# A helical minibinder on a single-stranded DNA-binding protein

The starting design is a 71-residue, four-helix minibinder that lies against the strands of the single-stranded DNA-binding protein from *Pedobacter jeongneungensis*. All structures and binding changes described here are computational predictions, not experimental observations.

Target: MRRTKNTVTLIGFVGKDPIFNSVGTEKIPFAAFSLITNDVVKRADPAQPGKYIMETRPNYHKIVAWRRNAEIIRDYVKGKAYINIEGRLFTNEYKDGNGATQKSVEIVVNEILLLDKGRDTATLTEMSTSQLEELNDVPGTDENLNEEVY

Starting design: GLRERVRRALVRALIEEAGFSREEAERSAEEVVRQFEGDEEIFESLLENGDRELMSFLLWVARILARQAQQ

Structure prediction before any mutation:
């Protein structure tokens, strides 16, 4: 049998606080939230011919988690959190009020990583010689041929 | 008040956009608004700003809740 692969990795911001509920006869926990990723696009500036402005365009992703992952989200994830999600795509079909078939795409969580707690301004304010050692590399290597692949 | 206005907007949207019966829509909308009890910012966003992304998200949550309740 030929193998398939279904994986999605996103880094972005949680929208509103996640919803948590236990559903069904077995009270299976679920959590749901919107994750926002931003594309930056270049547009011609209507006020200055030959110039461009940079515009941010958000994409909203429906994120659902079950069981232990739902409990982790309940306990640790709040609105505006900066997180890494690894999961898989799932497409649902349903009919609207006119009987037309609609599709909804969601991402079912496999793994969550909170990204913002180790890098706050308090840490930078307390930066010392030892932290400079850890960050010590030469800034002159701004161009990183492979680093910007995200 | 504000909670009740949101609940009614959700009921209408669930019927029209997600194909719920009135009974299902009433039950699901109540469950959804209960999740945001006390969060007036979310309710205002739905009603005053017509936040379609938030509405789409809440309709999706309602579909999850309804589907699981049948099991």
């Amino acid at each position: 049998m030929r193998r398939t692969k279904n994986t999605v990795t996103l880094i972005g911001f949680v929208g509103k606080d996640p919803i948590f509920n236990s559903v069904g006869t077995e009270k299976i926990p679920f959590a749901a939230f919107s994750l926002i990723t931003n594309d930056v696009v270049k547009r011609a500036d209507p006020a200055q011919p030959g110039k461009y402005i940079m515009e941010t365009r958000p994409n909203y992703h429906k994120i659902v988690a079950w069981r232990r992952n739902a409990e982790i989200i309940r306990d640790y994830v709040k609105g505006k959190a900066y997180i890494n999600i690894e999961g898989r795509l799932f497409t649902n079909e349903y009919k609207d009020g006119n009987g037309a078939t609609q599709k909804s795409v969601e991402i079912v969580v496999n793994e969550i990583l909170l990204l913002d707690k180790g890098r706050d301004t308090a840490t930078l304010t307390e930066m010392s010689t030892s932290q400079l050692e850890e960050l010590n590399d030469v800034p002159g290597t701004d161009e990183n041929l492979n680093e910007e692949v995200y | 008040g504000l909670r009740e206005r949101v609940r009614r907007a959700l009921v209408r949207a669930l019927i029209e956009e997600a194909g719920f019966s009135r009974e299902e829509a009433e039950r699901s909308a109540e469950e959804v608004v209960r999740q945001f009890e006390g969060d007036e910012e979310i309710f205002e966003s739905l009603l005053e700003n017509g936040d379609r992304e938030l509405m789409s998200f809440l309709l999706w949550v309602a579909r999850i809740l309804a589907r699981q309740a049948q099991q």

Helix 4 makes most of the contact, with Phe57, Trp60, Val61, Ile64 and Leu65 covering a largely hydrophobic target surface that includes Ile19, Phe30, Ala32, Val64 and Trp66. Helix 2 also meets target Ile19, helix 3 rests against target Lys16, and helix 1 reaches the loop at target Gly97. Each round is compared with the parent sequence, the best design up to that point.

## Helix 4 and its flanks

Round 1 makes Q35R/E53D, and predicted binding is much weaker. In the parent sequence, Gln35 of helix 2 lies against target Ile19, and Glu53 of helix 4 against target Tyr60. The variant cannot be placed reliably on the target, so neither substitution can be singled out.

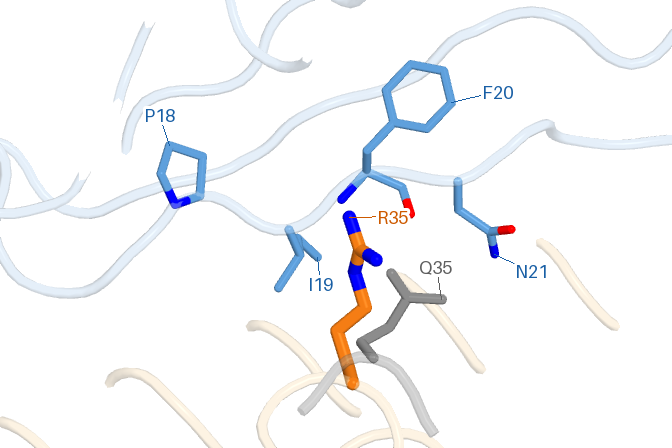
Q35R beside target Ile19, Phe20 and Asn21, with the old side chain in gray, the new one in orange and target residues in blue. Here and below, any dashes link polar atoms that lie close in one sampled model; the discussion ignores those that don't recur across predictions.

R63H, in round 2, ranks far worse. Arg63 of helix 4 lies along target Tyr94 and hydrogen-bonds to Ser104, despite the like charge of nearby Lys62. With histidine the binding mode becomes uncertain, perhaps because the ring lacks arginine's reach and flexibility.

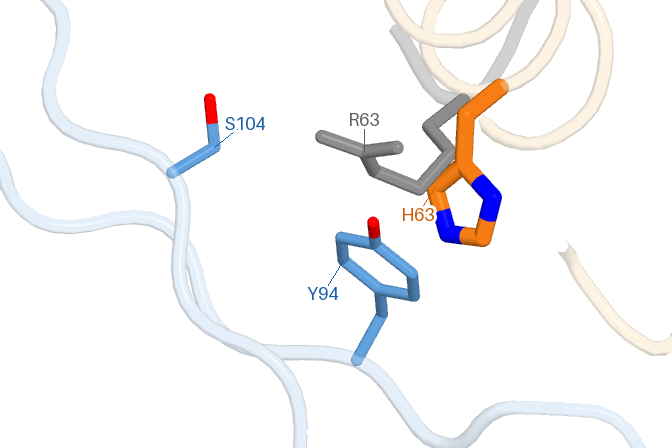
R63H with target Tyr94 and Ser104.

Round 3, L54V, is predicted to be very damaging. Leu54 of helix 4 only grazes target Lys16, and valine keeps no consistent contact. Binder Gln35 and Phe57 both lose target Ile19, and Phe57 also loses Ala32, suggesting that leucine helps position its neighbours.

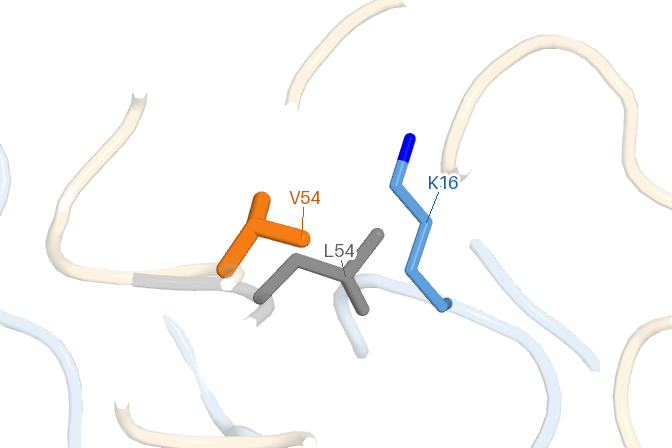
L54V with target Lys16.

Round 4 brings E16S/G19D, in helix 1 and the following loop, and predicted binding is reduced. Serine keeps Glu16's backbone hydrogen bond to target Gly97. Where Gly19 brushed the target loop, aspartate presses against Asp96, plausibly an unfavorable meeting of like charges. Binder Ile42 also loses target Lys16, and Gln71 its bond to Thr25.

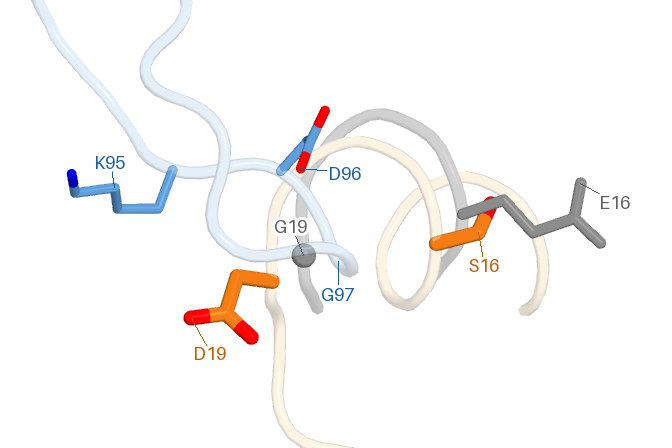
E16S/G19D with target Lys95, Asp96 and Gly97.

With F57Y/L58M in round 5, predicted binding is far weaker. Phe57 touched target Ile19, Ala32 and Phe33, whereas tyrosine meets Phe33 and Ser34. Methionine loses Leu58's glancing contact with target Ile19, and binder Gln35 leaves it too. Poorer coverage of Ile19 may be the cost, though either substitution could be responsible.

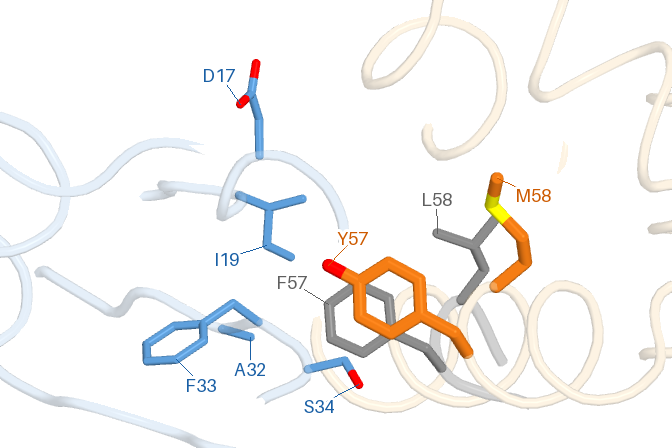
F57Y/L58M with target Ile19, Ala32, Phe33 and Ser34.

E31T/R63Y, in round 6, is expected to reduce affinity sharply. Glu31 of helix 2 had hydrogen-bonded to target Asn21, and Arg63 to target Ser104, but the variant has no dependable placement. Round 2 makes arginine's removal a suspect without clearing threonine. The starting design remains the parent sequence.

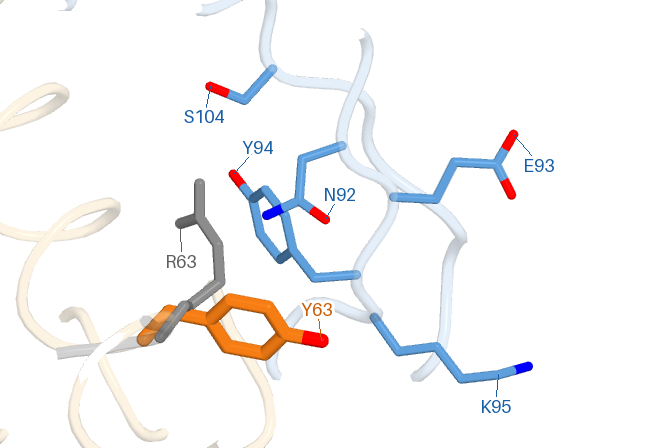
R63Y with target Asn92, Tyr94 and Ser104.

## The strand face and its edges

Round 7, E31I, ranks better and becomes the parent sequence. Glutamate's hydrogen bond to target Asn21 gives way to a faint touch from isoleucine. That bond is evidently dispensable, but the contacts do not explain the gain.

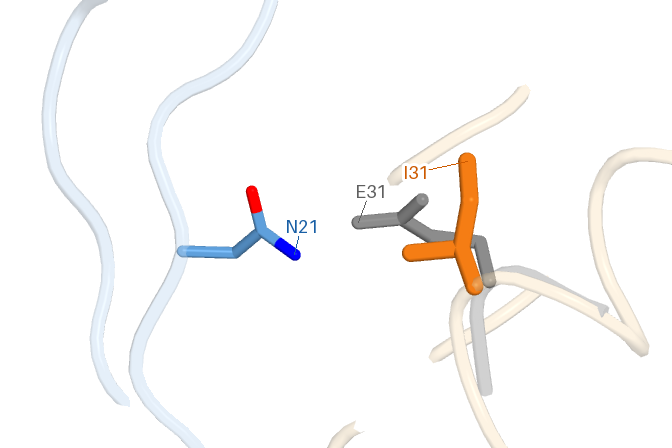
E31I with target Asn21.

In round 8, V32I/I42T/W60F is predicted to be advantageous, and all three are carried forward. Phenylalanine keeps Trp60's packing on target Lys62, Ile63, Val64 and Glu106, while giving up Ala32 and the hydrogen bond to Glu106. Thr42 rests on target Lys16 as isoleucine did, now joined by binder Leu54. Neither valine nor isoleucine at binder position 32 makes lasting contact. The helices may settle better around the smaller ring, but the credit belongs to the set.

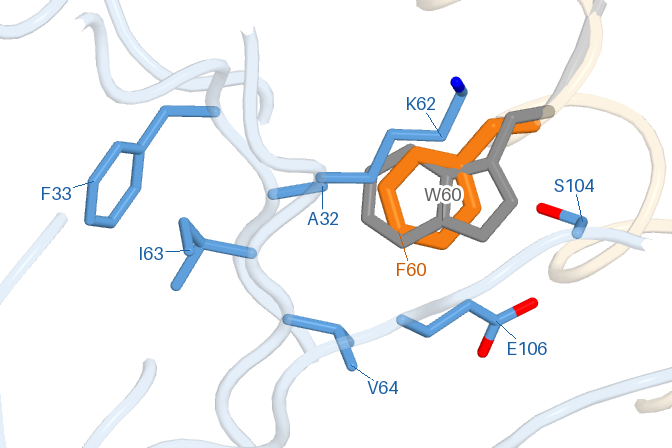
W60F with target Ala32, Lys62, Ile63, Val64 and Glu106.

Predicted binding is unchanged by A18S in round 9, and the substitution is not kept. Both side chains, on helix 1, only skim target Tyr94, Lys95 and Asp96. Hydrogen bonds appear from binder Arg63 to target Tyr94 and from binder Arg67 to target Asn92, without apparent benefit.

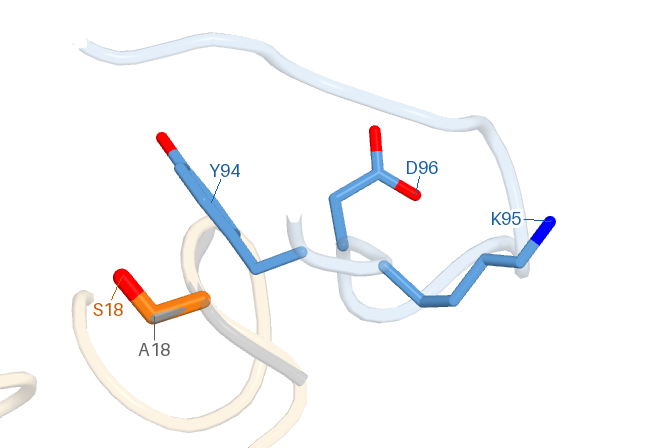
A18S with target Tyr94, Lys95 and Asp96.

Round 10 makes Q35N/F36Y in helix 2, which is expected to enhance affinity and gives the new parent sequence. Both positions still cover target Ile19. Asn35 adds a hydrogen bond to the backbone of target Phe20, while Tyr36 extends over target Lys16 and Asp17 and bonds to the Asp17 backbone. Binder Ile32 now reaches Ile19 too. Pairing with exposed backbone while burying a hydrophobic side chain probably suits this edge, even though binder Asp39 comes near the like charge of target Asp17.

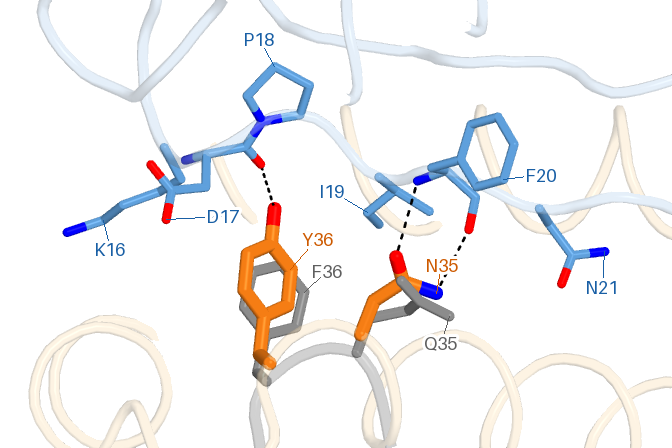
Q35N/F36Y with target Lys16, Asp17, Ile19 and Phe20.

## Helix 4 against the sheet

R63W/I64F, in round 11, ranks far worse. Tryptophan meets target Asn92 and Tyr94 but lacks arginine's bond to Ser104. Phenylalanine retains Ile64's contacts with target Phe30 and Trp66 and loses target Val64. The binder shifts, breaking its hydrogen bonds to target Gly97 and Lys62, which suggests the paired rings are too bulky.

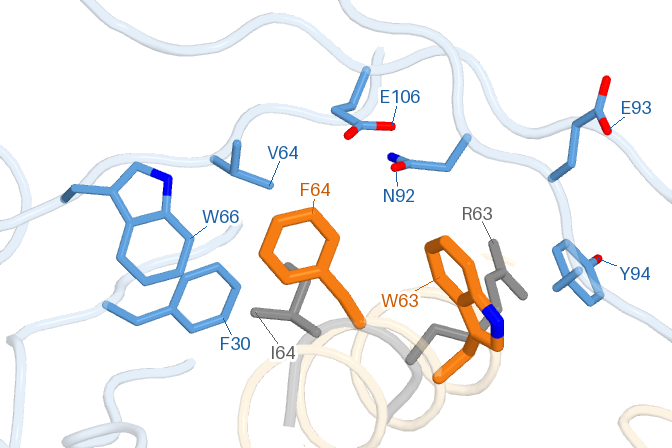
R63W/I64F with target Phe30, Val64, Trp66, Asn92 and Tyr94.

Round 12 introduces V61E, and predicted binding is greatly reduced. Val61 sits against target Ile19 and Phe30, and glutamate keeps only Ile19. Binder Asn35 and Tyr36 both lose their bonds to the target backbone. A longer, charged side chain seems a poor match for this hydrophobic spot.

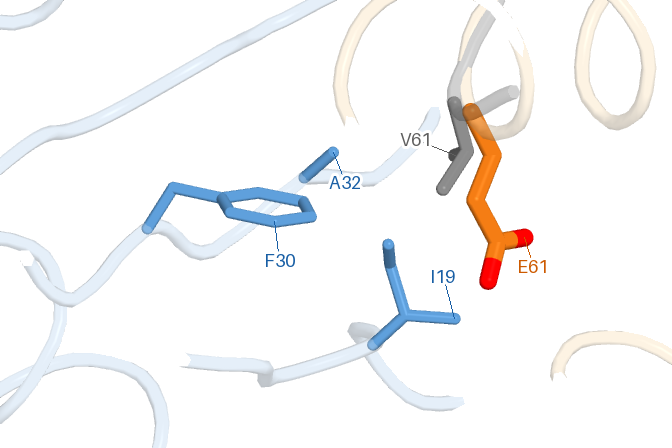
V61E with target Ile19, Phe30 and Ala32.

For F60H/I64L in round 13, predicted binding is weaker. Histidine hydrogen-bonds to target Ser104 and Glu106 but gives up phenylalanine's packing on Ile63 and Val64, while leucine loses Ile64's contact with target Trp66. Binder Arg63 loses its bond to Ser104, and Arg67 its salt bridge to Glu106. The new polar contacts apparently do not repay these losses.

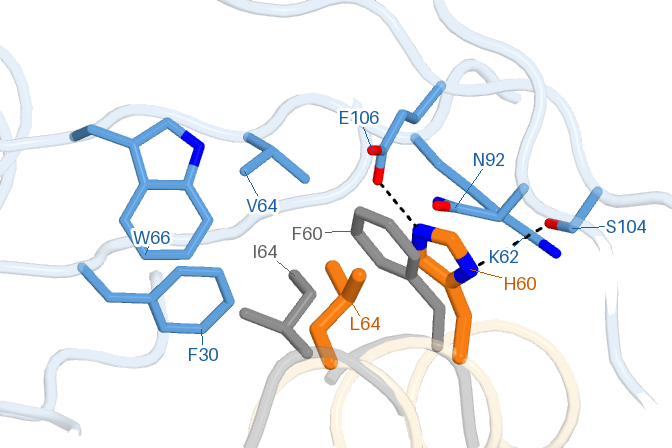
F60H/I64L with target Val64, Trp66, Ser104 and Glu106.

V61L, in round 14, is predicted to be highly damaging. Like glutamate, leucine keeps target Ile19 and loses Phe30, and again binder Ile32 leaves Ile19 and Asn35 loses its bond to Phe20. Since leucine is hydrophobic, charge cannot be the whole explanation: valine's compact shape probably lets helices 2 and 4 seat together.

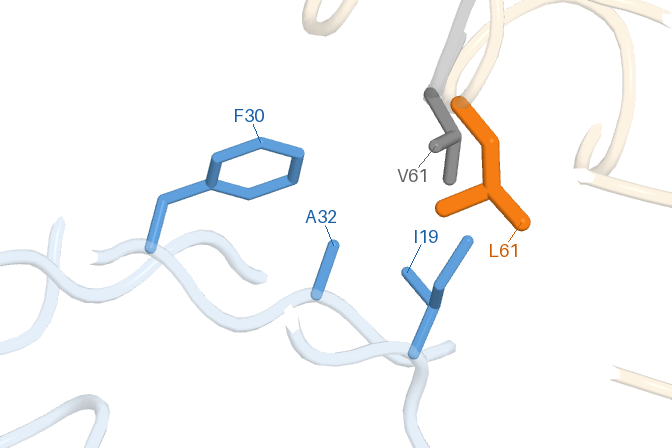
V61L with target Ile19, Phe30 and Ala32.

Round 15 combines E53K/F57Y/L65M and ranks far worse. Lysine lies on target Tyr60 as glutamate did, and methionine keeps target Phe30 but loses Leu65's contact with Asn21. Tyrosine retains Phe57's packing and adds hydrogen bonds to the backbone of target Ala32 and Phe33, yet helix 2 loses contacts with target Asp17, Ile19 and Phe20. Both F57Y variants disturb helix 2, which casts suspicion on the hydroxyl, although neither tests it alone.

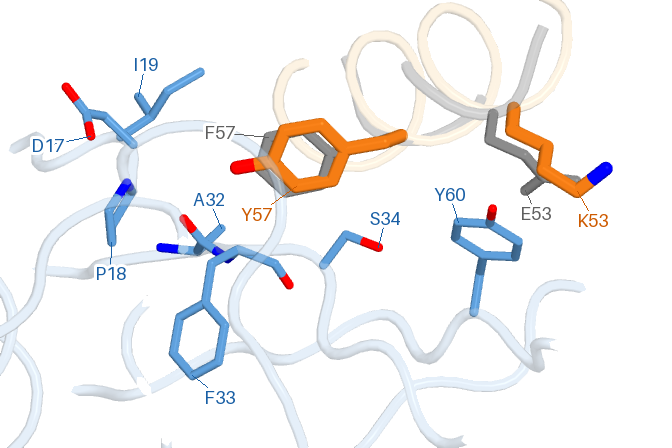
E53K/F57Y with target Ile19, Ala32, Phe33 and Tyr60.

## The interface rim

Q68E, in round 16, is predicted to be tolerated, ranking about level, and is not adopted. Near the end of helix 4, glutamate trades glutamine's contact with target Phe30 for Val23 and Trp66. Some packing elsewhere and the bond to target Gly97 lapse with little net effect.

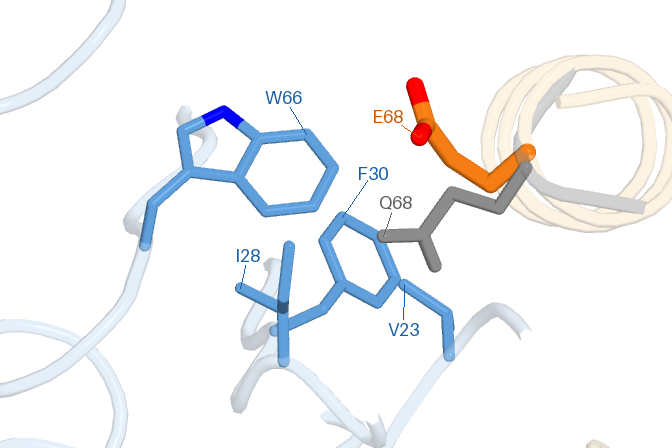
Q68E with target Val23, Phe30 and Trp66.

Round 17, S45T in helix 3, leaves predicted binding essentially unchanged and is not retained. Threonine rests against target Lys16, which serine only brushed, but this extra contact seems to add little.

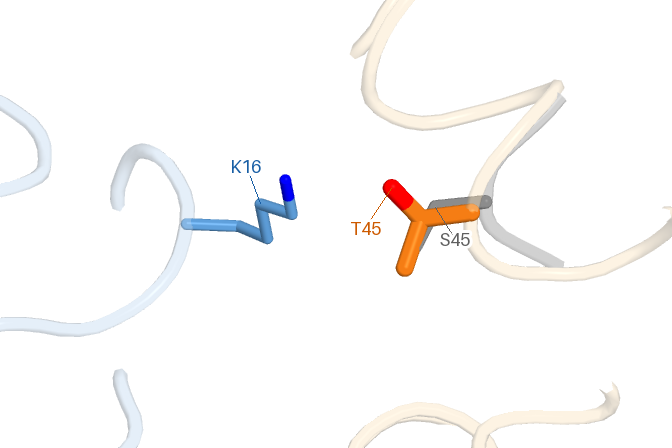
S45T with target Lys16.

## The complete interface

The best design is the round 10 sequence, carrying E31I/V32I/Q35N/F36Y/I42T/W60F. It ranks far better than the start, and its interface is predicted with confidence.

Final design: GLRERVRRALVRALIEEAGFSREEAERSAEIIVRNYEGDEETFESLLENGDRELMSFLLFVARILARQAQQ

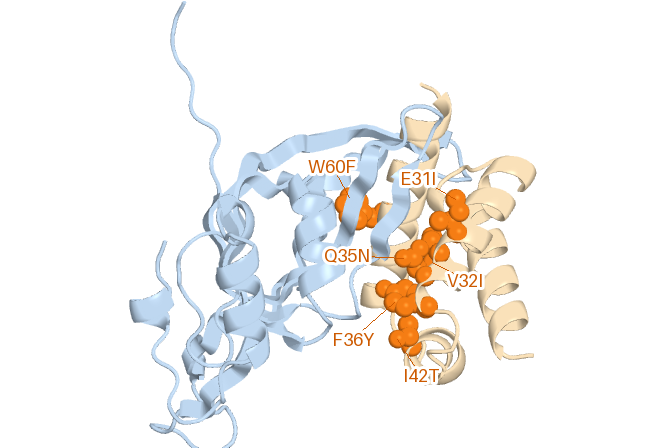
The final complex, with the target in pale blue, the binder in pale orange and the side chains that differ from the start as orange spheres.

The predictions favor a closely fitted hydrophobic face on helix 4: phenylalanine at binder positions 57 and 60, compact valine at 61 between target Ile19 and Phe30, and isoleucine at 64 against target Phe30, Val64 and Trp66. Leu54 appears to support this face, and the long, flexible Arg63 suits target Tyr94 and Ser104. On helix 2, they favor Ile31 and the Asn35/Tyr36 pair, which covers target Ile19 while hydrogen-bonding to the nearby backbone. Binder positions 18, 45 and 68 accept the modest changes tried.

The clearest things to avoid are longer side chains at binder position 61, valine at 54 and rings at 63. Tyrosine at 57, histidine at 60 and aspartate at 19 are also suspect, though tested only in combinations. Extra hydrogen bonds look worthwhile only when the packing around target Ile19 and across the sheet is preserved.